A binder for this site had to recognize two kinds of chemistry at once: exposed aromatic and aliphatic side chains on β-strands, and a glycine- and serine-rich turn that offered mostly backbone, with basic residues on the flanks. The surface belonged to a copper amine oxidase-like N-terminal domain-containing protein from a Bacillota bacterium, and the binder was an antibody Fv.

Target sequence: MGVSLTAATKKLFVPARAAFEAKGAAVSFDAADPKNPVLVARKGATEIRVPINTNLAYVNGTAVELDGVAVFTGSGTTYVPQSAVDLIA

Starting Fv: VH: DVQLVESGGGLVQPGGSLRLSCTVSGISISNKGFTWVRQAPGKGLEYIGYIYNSEFIEYADSVKGRFTISKDTSKNTVYLQMNSLRAEDTAVYYCARLYDYAGALGLWGQGTLVTVSS VL: DIQMTQSPSTLSASVGDRVTITCQSSQNLYSNSFLSWYQQKPGKAPKLLIYWASYLESGVPSRFSGSGSGTEFTLTISSLQPDDFATYYCAGAWEGSPRTFGQGTKLEIK

The predicted pose of the binder on its target:
Amino acid sequence: MGVSLTAATKKLFVPARAAFEAKGAAVSFDAADPKNPVLVARKGATEIRVPINTNLAYVNGTAVELDGVAVFTGSGTTYVPQSAVDLIA
Amino acid sequence: DVQLVESGGGLVQPGGSLRLSCTVSGISISNKGFTWVRQAPGKGLEYIGYIYNSEFIEYADSVKGRFTISKDTSKNTVYLQMNSLRAEDTAVYYCARLYDYAGALGLWGQGTLVTVSS
Amino acid sequence: DIQMTQSPSTLSASVGDRVTITCQSSQNLYSNSFLSWYQQKPGKAPKLLIYWASYLESGVPSRFSGSGSGTEFTLTISSLQPDDFATYYCAGAWEGSPRTFGQGTKLEIK
Repeated sequence: MGVSLTAATKKLFVPARAAFEAKGAAVSFDAADPKNPVLVARKGATEIRVPINTNLAYVNGTAVELDGVAVFTGSGTTYVPQSAVDLIA
Repeated sequence: DVQLVESGGGLVQPGGSLRLSCTVSGISISNKGFTWVRQAPGKGLEYIGYIYNSEFIEYADSVKGRFTISKDTSKNTVYLQMNSLRAEDTAVYYCARLYDYAGALGLWGQGTLVTVSS
Repeated sequence: DIQMTQSPSTLSASVGDRVTITCQSSQNLYSNSFLSWYQQKPGKAPKLLIYWASYLESGVPSRFSGSGSGTEFTLTISSLQPDDFATYYCAGAWEGSPRTFGQGTKLEIK
């Protein structure tokens, strides 16, 4: 891997694609509004939408407050709070 | 208007240390991502690292273990501490703000030159 | 690591020409890969032109456009102006690799 995270970063945030895929969800991004990109994770009938730079997730349209902010990094990795990933059963 | 101003560049010997500052005006650096990018003379751009806050920091492998990025929100400044400097670290160093919506470097400082030479 | 390869390295063109610069990535850039284009003039910092491969940054003239997906991306200037001669860089951003810039394309006006 060409980039490294601090230990503190690993505790608070997880790499979104890897974490959701480990739970069997498919990950994509919705940038229909280019100023408000949304990470999308789907597993079965469940869709999780996480707007970047927010502390919100939407589980099939129902808002859930996260305990952290979803972010892009300079390397392009998307990080989300573990609580977002935990929304997948 | 928003500005990023790098400072602290200069001439340093191999093995030496130097701290660069990126002072930001016009916006708070709180909850915003900033990168360091360098450009060796006559060469292209190279990603160095990224900071969102003290708990969310990323480094390119080429500088990991030698460079440290930090942020002082009370001074609205991002720092690059460079240790164990080598000749190949000679470059203009830019700080740049990552625009969250773009995942891209939307605002850049004018750079500060670091020359590592015997 | 991911490599971004630009072509051509140098391009000479006249005012009014349509020019195209190509950027190829060594890996497929999926929807979460933030392909962006930058303009850099001598002695100046880079300036963001295009993000998400095709979205024009605020304040950038509409003669600039971007396209592409997967491994091949292009920057097009539809009618070259004197202010457009500069060096252009693409940059790929995706998970697990450092943001990587192409080597640059120097656009010279004949």

Nothing was measured in a laboratory; every structure and every effect described here came from computational prediction. Binder residues carry the prefix H: or L: for the heavy or light chain and are numbered sequentially along each, while target residues have no prefix. Each variant was made from the template, meaning the best design so far, and compared with it.

In the starting model, H:Y50, H:E58 and the third light-chain loop (CDR-L3) surrounded the target's turn and its adjoining strands, from F72 to T77. H:F56 lay against F13, V71 and Y79, L:W52 covered F29, A31 and P37, and L:E95 formed a salt bridge with R17.

Carrying L:Y30W + L:G96P, the binder was predicted to bind better than the starting design, and it became the template. In CDR-L1, the tyrosine had made no steady contact, whereas the larger tryptophan just reached R17. In CDR-L3, proline gave up the glycine's backbone hydrogen bond to T77 and found no partner of its own. A broader ring or a stiffer loop could have helped, but the contacts did not settle which.

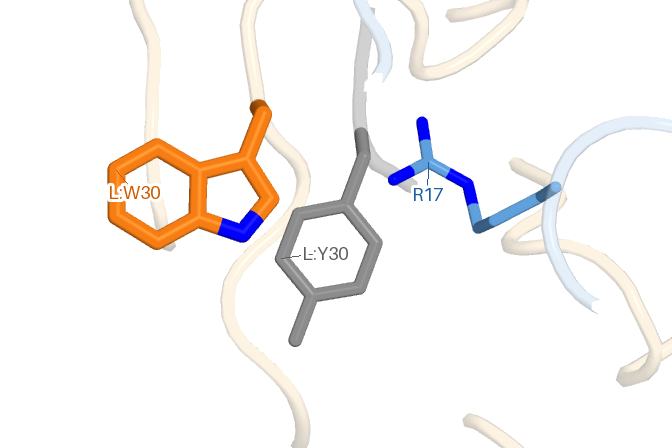
L:Y30W beside R17, with the old side chain in gray, the new one in orange and target residues in blue. These views use one predicted model apiece and draw its polar contacts as dashes; the text counts only contacts that most of the models share.

In comparison to the template, the binder carrying L:F34L + L:E95D showed a loss of predicted affinity. L:F34, in CDR-L1, had rested against F29, F72 and G76, and leucine only grazed the latter two. Aspartate, one methylene shorter than glutamate, stayed with R17 and T77 but lost P15 and a hydrogen bond to the A18 backbone. Both replacements shortened the binder's reach, and either might have been responsible.

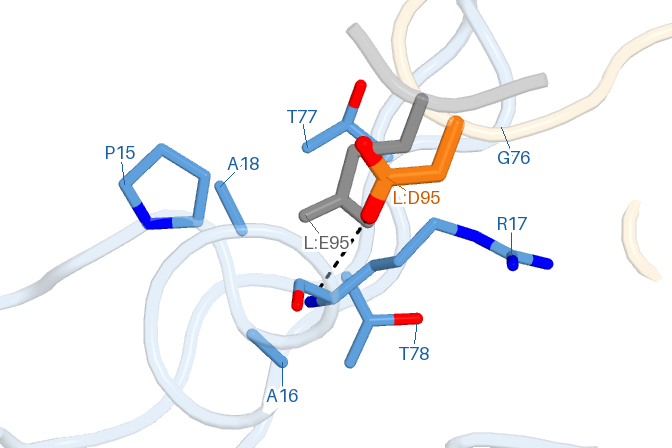
L:E95D with target residues P15 to A18 and G76 to T78.

The L:P96S + L:R99P variant was modelled as engaging the target less strongly than the template did. Serine at L:96, like the proline before it, made no lasting contact. Further along CDR-L3, L:R99 had hydrogen-bonded to the backbone of G74 and S75; proline, which has no hydrogen-bond donor, simply lay against them. H:Y47 also lost contact with this turn. The cost could not be assigned to either replacement alone.

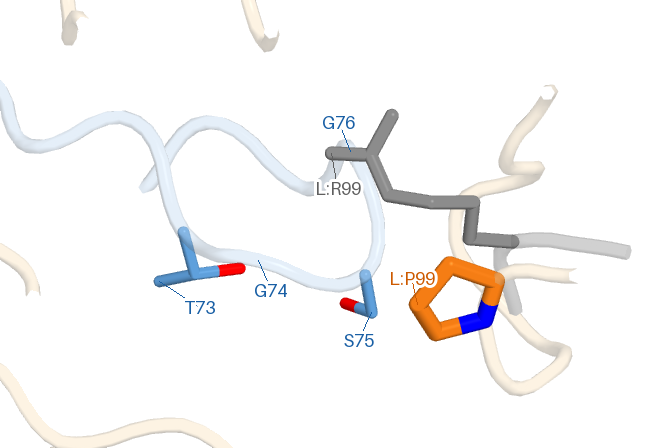
L:R99P at the target segment from T73 to G76.

Next to the template, the L:A93L + L:E95D variant was predicted to bind about equally well, and it was not adopted. L:A93, in CDR-L3, had touched only G76, while leucine reached F72 and S75. The aspartate again lost P15 and A18, although here it formed a salt bridge with R17 and a hydrogen bond to T77. The even result could have reflected two neutral changes or two opposing ones.

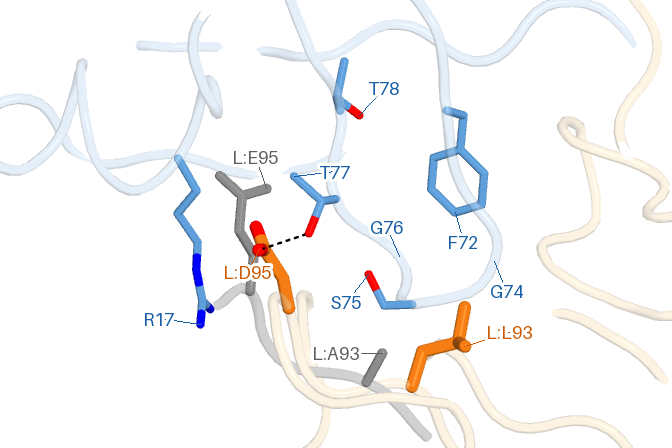
L:A93L + L:E95D with R17, F72 and the stretch from G74 to T78.

With L:P96S + L:S97I, the binder was expected to bind worse than the template. Serine at L:96 recovered a backbone hydrogen bond to T77, and isoleucine at neighboring L:97 brushed S75 as lightly as its predecessor had. H:Y47 again lost G74 and S75. Two unfavorable pairs now shared L:P96S, which suggested, without proving, that the proline's restraint on the loop was useful.

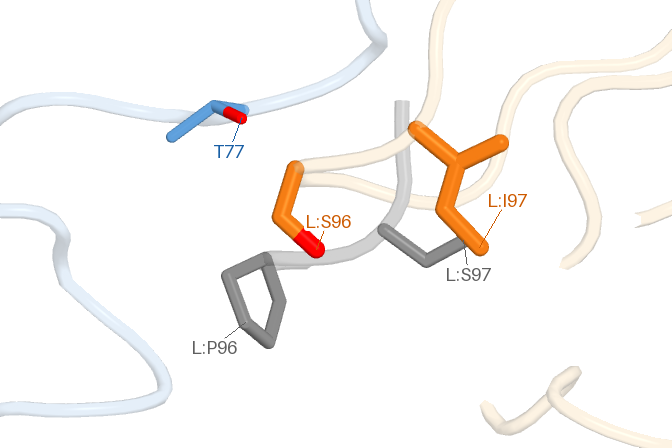
L:P96S + L:S97I near T77.

Relative to the template, the binder carrying L:E95D alone showed a large loss of computed affinity. Aspartate kept R17 and T77 but no longer reached P15 or the A18 backbone, so in this setting chain length apparently mattered even with charge conserved. Since the same replacement had cost nothing overall when paired with L:A93L, the leucine had probably compensated for it. The aspartate could also have accounted for the earlier loss alongside L:F34L.

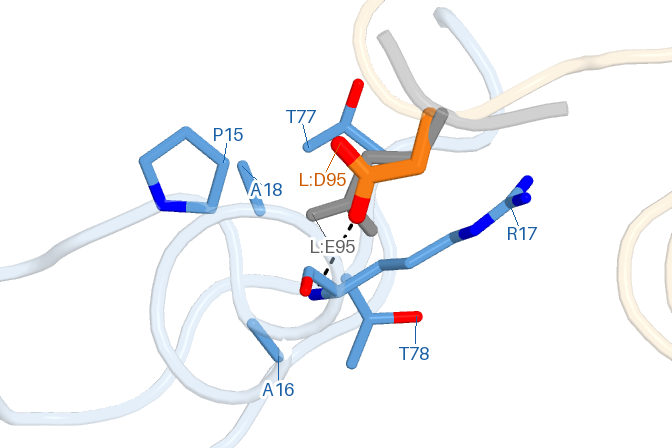
L:E95D with P15 to A18, T77 and T78.

The H:Y101M + L:F34Y variant engaged the target less strongly in the prediction than the template did. In CDR-H3, H:Y101 had leaned on K35, whereas methionine settled among the nonpolar F29, P37, I52 and F72. Tyrosine at L:34 added a hydrogen bond to the G76 backbone but lost F29. The new contacts looked chemically reasonable and did not explain the decline, although H:Y47 and H:F56 lost contacts elsewhere.

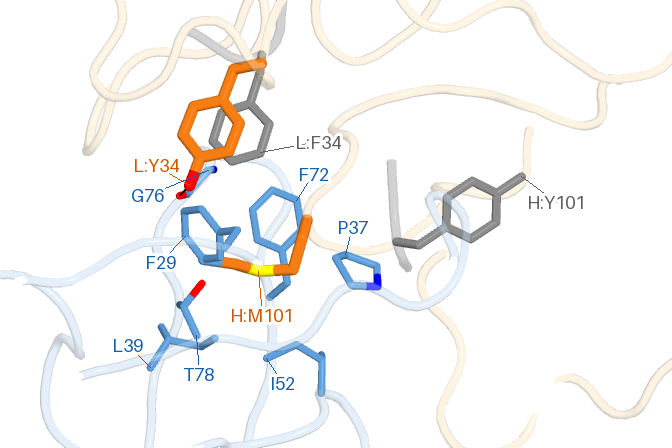
H:Y101M + L:F34Y among F29, P37, I52, F72 and G76, with the old binder laid onto the new pose.

Set beside the template, the L:A93L + L:R99P variant was predicted to bind better, and both replacements were carried forward. Leucine kept the alanine's contact with G76 and extended to the ring of F72. Proline exchanged the arginine's hydrogen bonds for close contact with G74 and S75, while H:E58 gained a hydrogen bond to the G74 backbone, and H:Y52 and H:F56 both met V71. Together, the two nonpolar residues seemed to fit well around the turn.

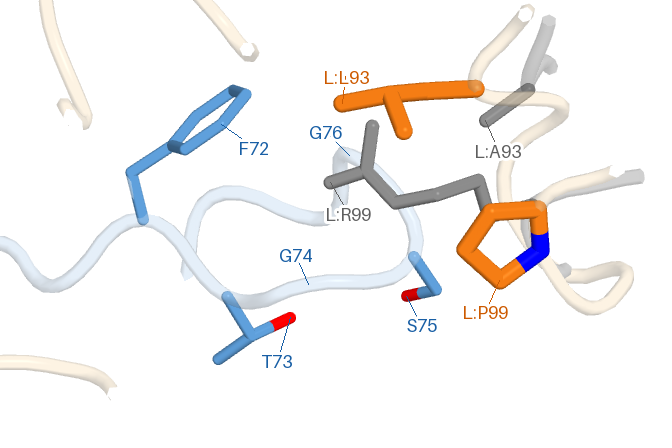
L:A93L + L:R99P around the target segment from F72 to G76.

Carrying the reversion L:P99R, the binder was computed to bind far worse than the new template. Arginine only skimmed G74, without recovering its former hydrogen bonds, and H:F56 lost V71. This isolated a contribution from the proline, at least with leucine at L:93. Its compact ring probably suited the turn better than a long, flexible, charged side chain.

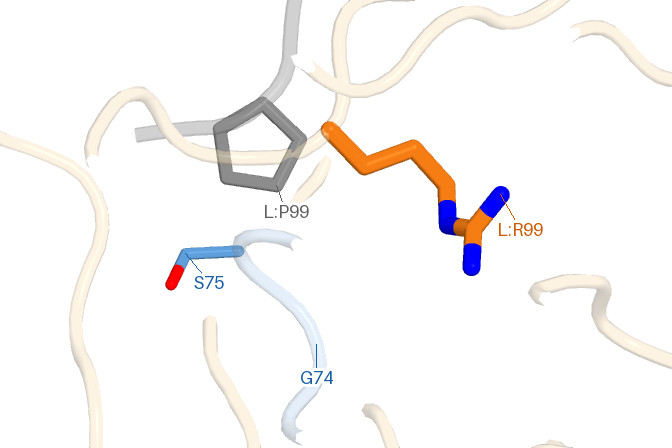
L:P99R beside G74 and S75.

In comparison to the template, the binder carrying H:F56L + L:L93Y showed essentially no change in predicted affinity, and the template was retained. In CDR-H2, leucine met the same residues as the phenylalanine had: F13, V71, T73 and Y79. Tyrosine at L:93 kept G76 and traded F72 for S75. Both positions appeared to accept another bulky, largely nonpolar residue, though opposing effects remained possible.

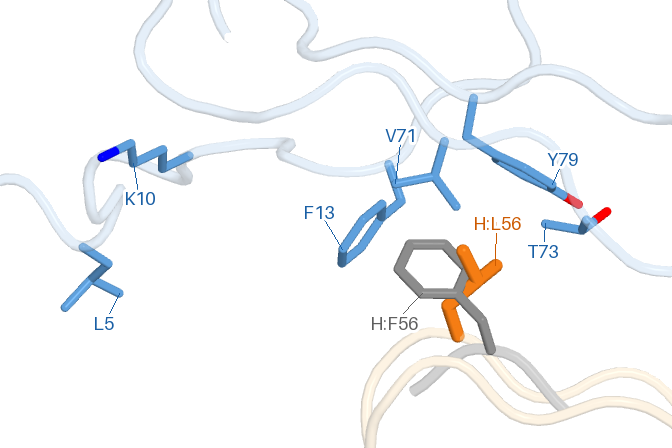
H:F56L among L5, K10, F13, V71, T73 and Y79.

The L:L93N variant was predicted to engage the target much less strongly than the template did. Asparagine touched S75 but left F72 and G76. Tyrosine had also left F72 without an evident penalty, so that contact alone was an insufficient explanation. More plausibly, the position needed nonpolar bulk, and a small amide was costly to withdraw from water.

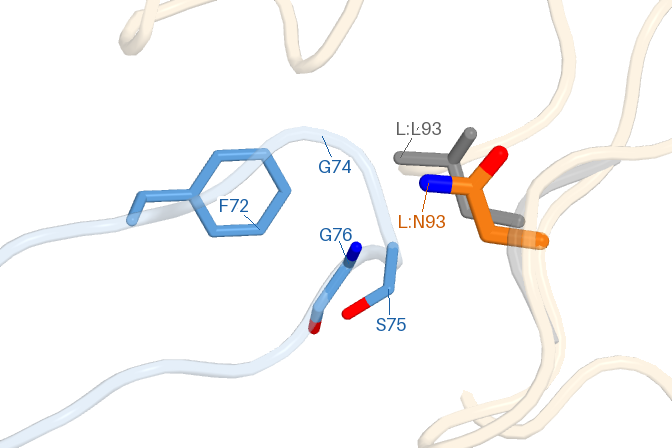
L:L93N with F72, G74, S75 and G76.

Next to the template, the L:W30Y variant bound worse in the model. By this stage the tryptophan lay across R17, V27 and F29. Tyrosine kept only R17, albeit with a hydrogen bond to it. The wider indole surface, spanning the arginine and two hydrophobic strand residues, was apparently worth more than the added polar interaction.

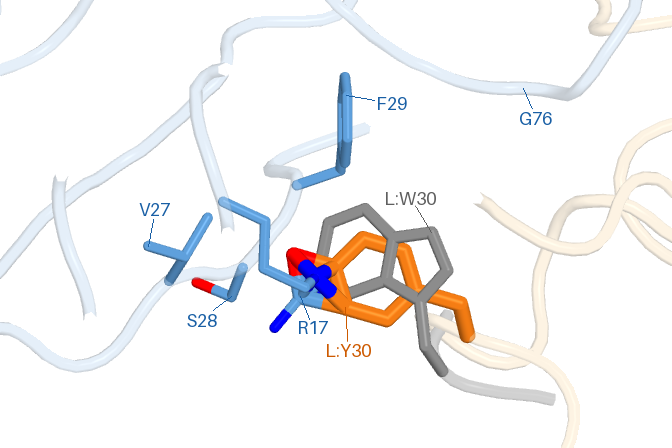
L:W30Y with R17, V27, S28, F29 and G76.

Bearing L:S97I, the binder was predicted to bind better than the template and took its place. Serine and isoleucine both made only glancing contact with S75, so the contacts did not explain the gain; a β-branched side chain may have influenced the shape of CDR-L3. The result cast further suspicion on L:P96S in the earlier pairing, although the template had changed in between.

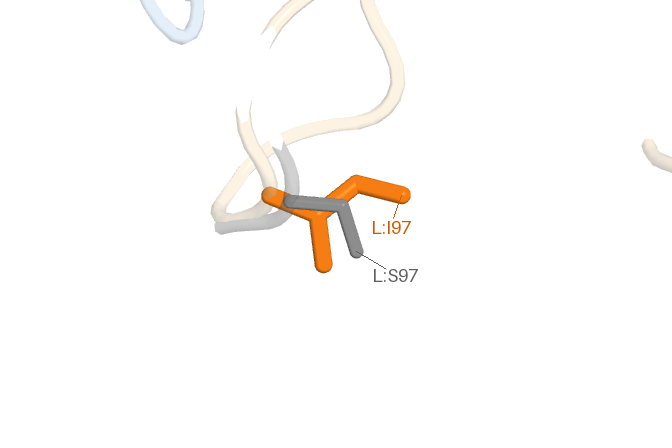
L:S97I, with no target residue close enough to be drawn.

Compared with this template, the binder carrying L:P99A showed a large loss of modelled affinity. Proline had sat against G74, whereas alanine scarcely reached G74 or S75. Elsewhere, L:W30 lost the contact and hydrogen bond it had by now formed with G76, and L:Y55 lost a hydrogen bond to the A31 backbone. Small size was evidently insufficient at L:99, and the ring's constraint may have helped position the light chain.

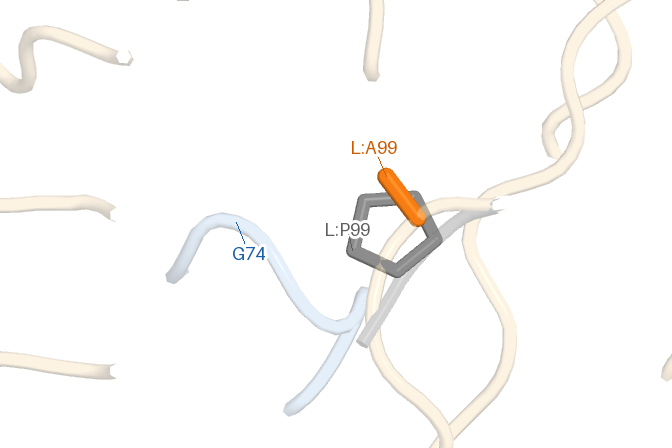
L:P99A beside G74, with the old binder laid onto the new pose.

The L:I97N + L:P99L variant was computed to engage the target far less strongly than the template did. Asparagine remained at the fringe of S75. Leucine, having the backbone NH that proline lacks, made a main-chain hydrogen bond with G74 in place of the ring's contact, and L:W30 again parted from G76. The result agreed with a preference for proline at L:99, though the asparagine may have shared the cost.

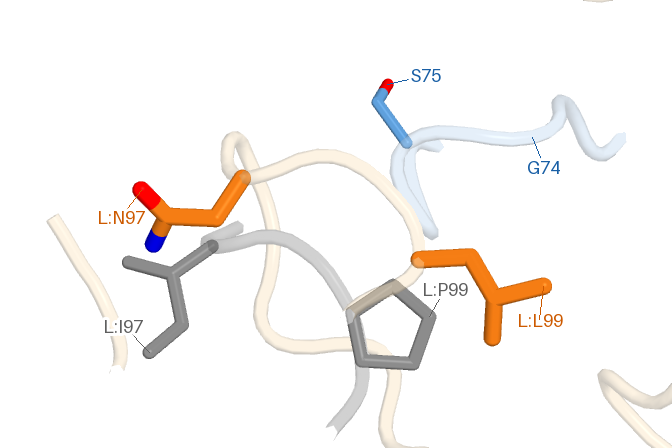
L:I97N + L:P99L near G74 and S75.

Against the template, the H:Y50T + L:Y51F variant was predicted to bind far worse. It could not be placed reliably on the target, so its contacts were unknown. In the template, H:Y50 of CDR-H2 hydrogen-bonded to the F72 backbone and lay along T73 and G74, while the framework residue L:Y51 only brushed P34 and K35. Shortening H:Y50 was therefore the likelier cause, but it was not tested alone.

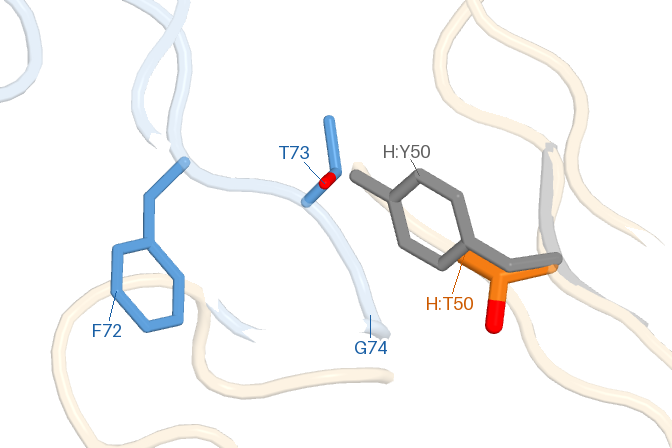
H:Y50T with F72, T73 and G74, the variant laid onto the template's pose.

Carrying H:F56H, the binder was expected to bind far worse than the template. Phenylalanine had covered F13, V71 and Y79, and histidine retained only Y79. Although imidazole is aromatic, it is smaller and more polar, which probably made it a poor partner for this hydrophobic patch.

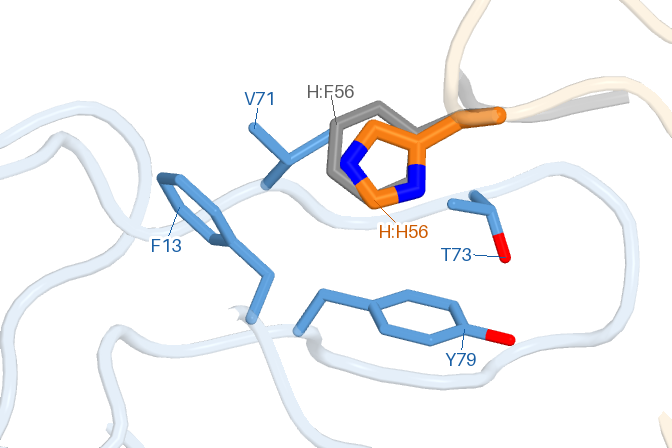
H:F56H facing F13, V71, T73 and Y79.

In comparison to the template, the binder carrying H:F56L showed no appreciable change in predicted affinity and was not adopted. Leucine preserved the contacts with F13, V71 and Y79 and added T73. Its neighbors H:Y52, H:N53 and H:E55 closed in on F13, while H:Y50, H:E58 and H:D100 lost hydrogen bonds. Read alongside histidine, this suggested that hydrophobicity mattered more than aromaticity at H:56.

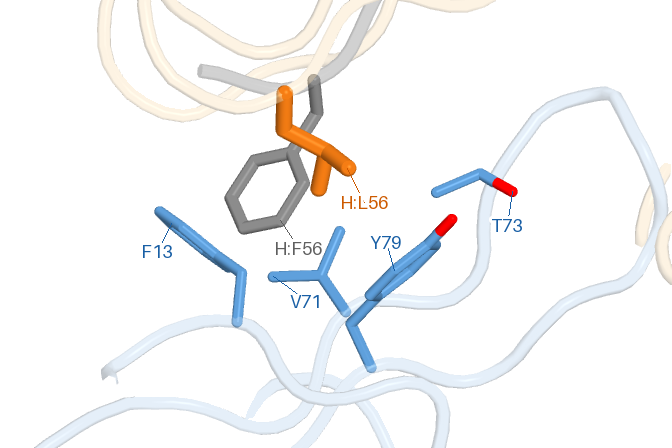
H:F56L facing F13, V71, T73 and Y79.

The best design overall thus carried L:Y30W + L:A93L + L:G96P + L:S97I + L:R99P, with the heavy chain unchanged. It was predicted to bind far better than the starting Fv, and its interface was modelled with confidence.

Final Fv: VH: DVQLVESGGGLVQPGGSLRLSCTVSGISISNKGFTWVRQAPGKGLEYIGYIYNSEFIEYADSVKGRFTISKDTSKNTVYLQMNSLRAEDTAVYYCARLYDYAGALGLWGQGTLVTVSS VL: DIQMTQSPSTLSASVGDRVTITCQSSQNLWSNSFLSWYQQKPGKAPKLLIYWASYLESGVPSRFSGSGSGTEFTLTISSLQPDDFATYYCAGLWEPIPPTFGQGTKLEIK

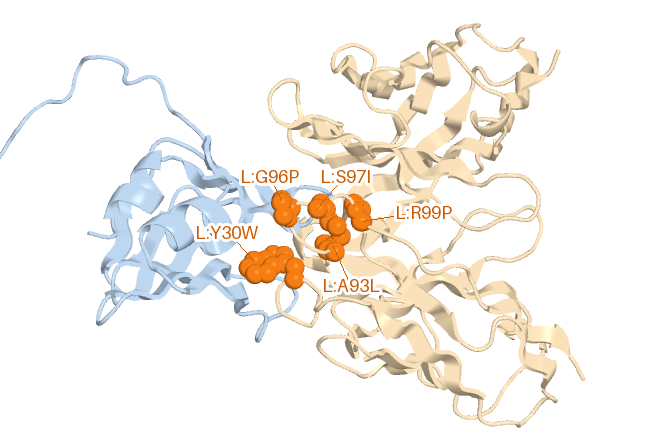
The whole final complex, with the target in pale blue, the binder in pale orange and the side chains that differ from the start as orange spheres.

The predictions favored a binder that enclosed the target's turn and covered the hydrophobic strand faces on either side. That meant proline at L:99 against G74, a bulky, largely nonpolar residue at L:93, tryptophan at L:30 across R17, V27 and F29, and phenylalanine or leucine at H:56 over F13, V71 and Y79. Glutamate was the safer acid at L:95 beside R17. Isoleucine at L:97 and, less certainly, proline at L:96 were favored despite making little or no contact. The polar contacts of H:Y50, H:E58, H:D100 and H:Y101 remained in the best design, as did L:F34 against F29 and F72, though none of these residues was varied alone. The predictions disfavored polar residues such as asparagine at L:93 or histidine at H:56, removal of the L:99 proline, and probably a short side chain at H:50. An added hydrogen bond did not, in these models, reliably repay the loss of well-fitted nonpolar contact.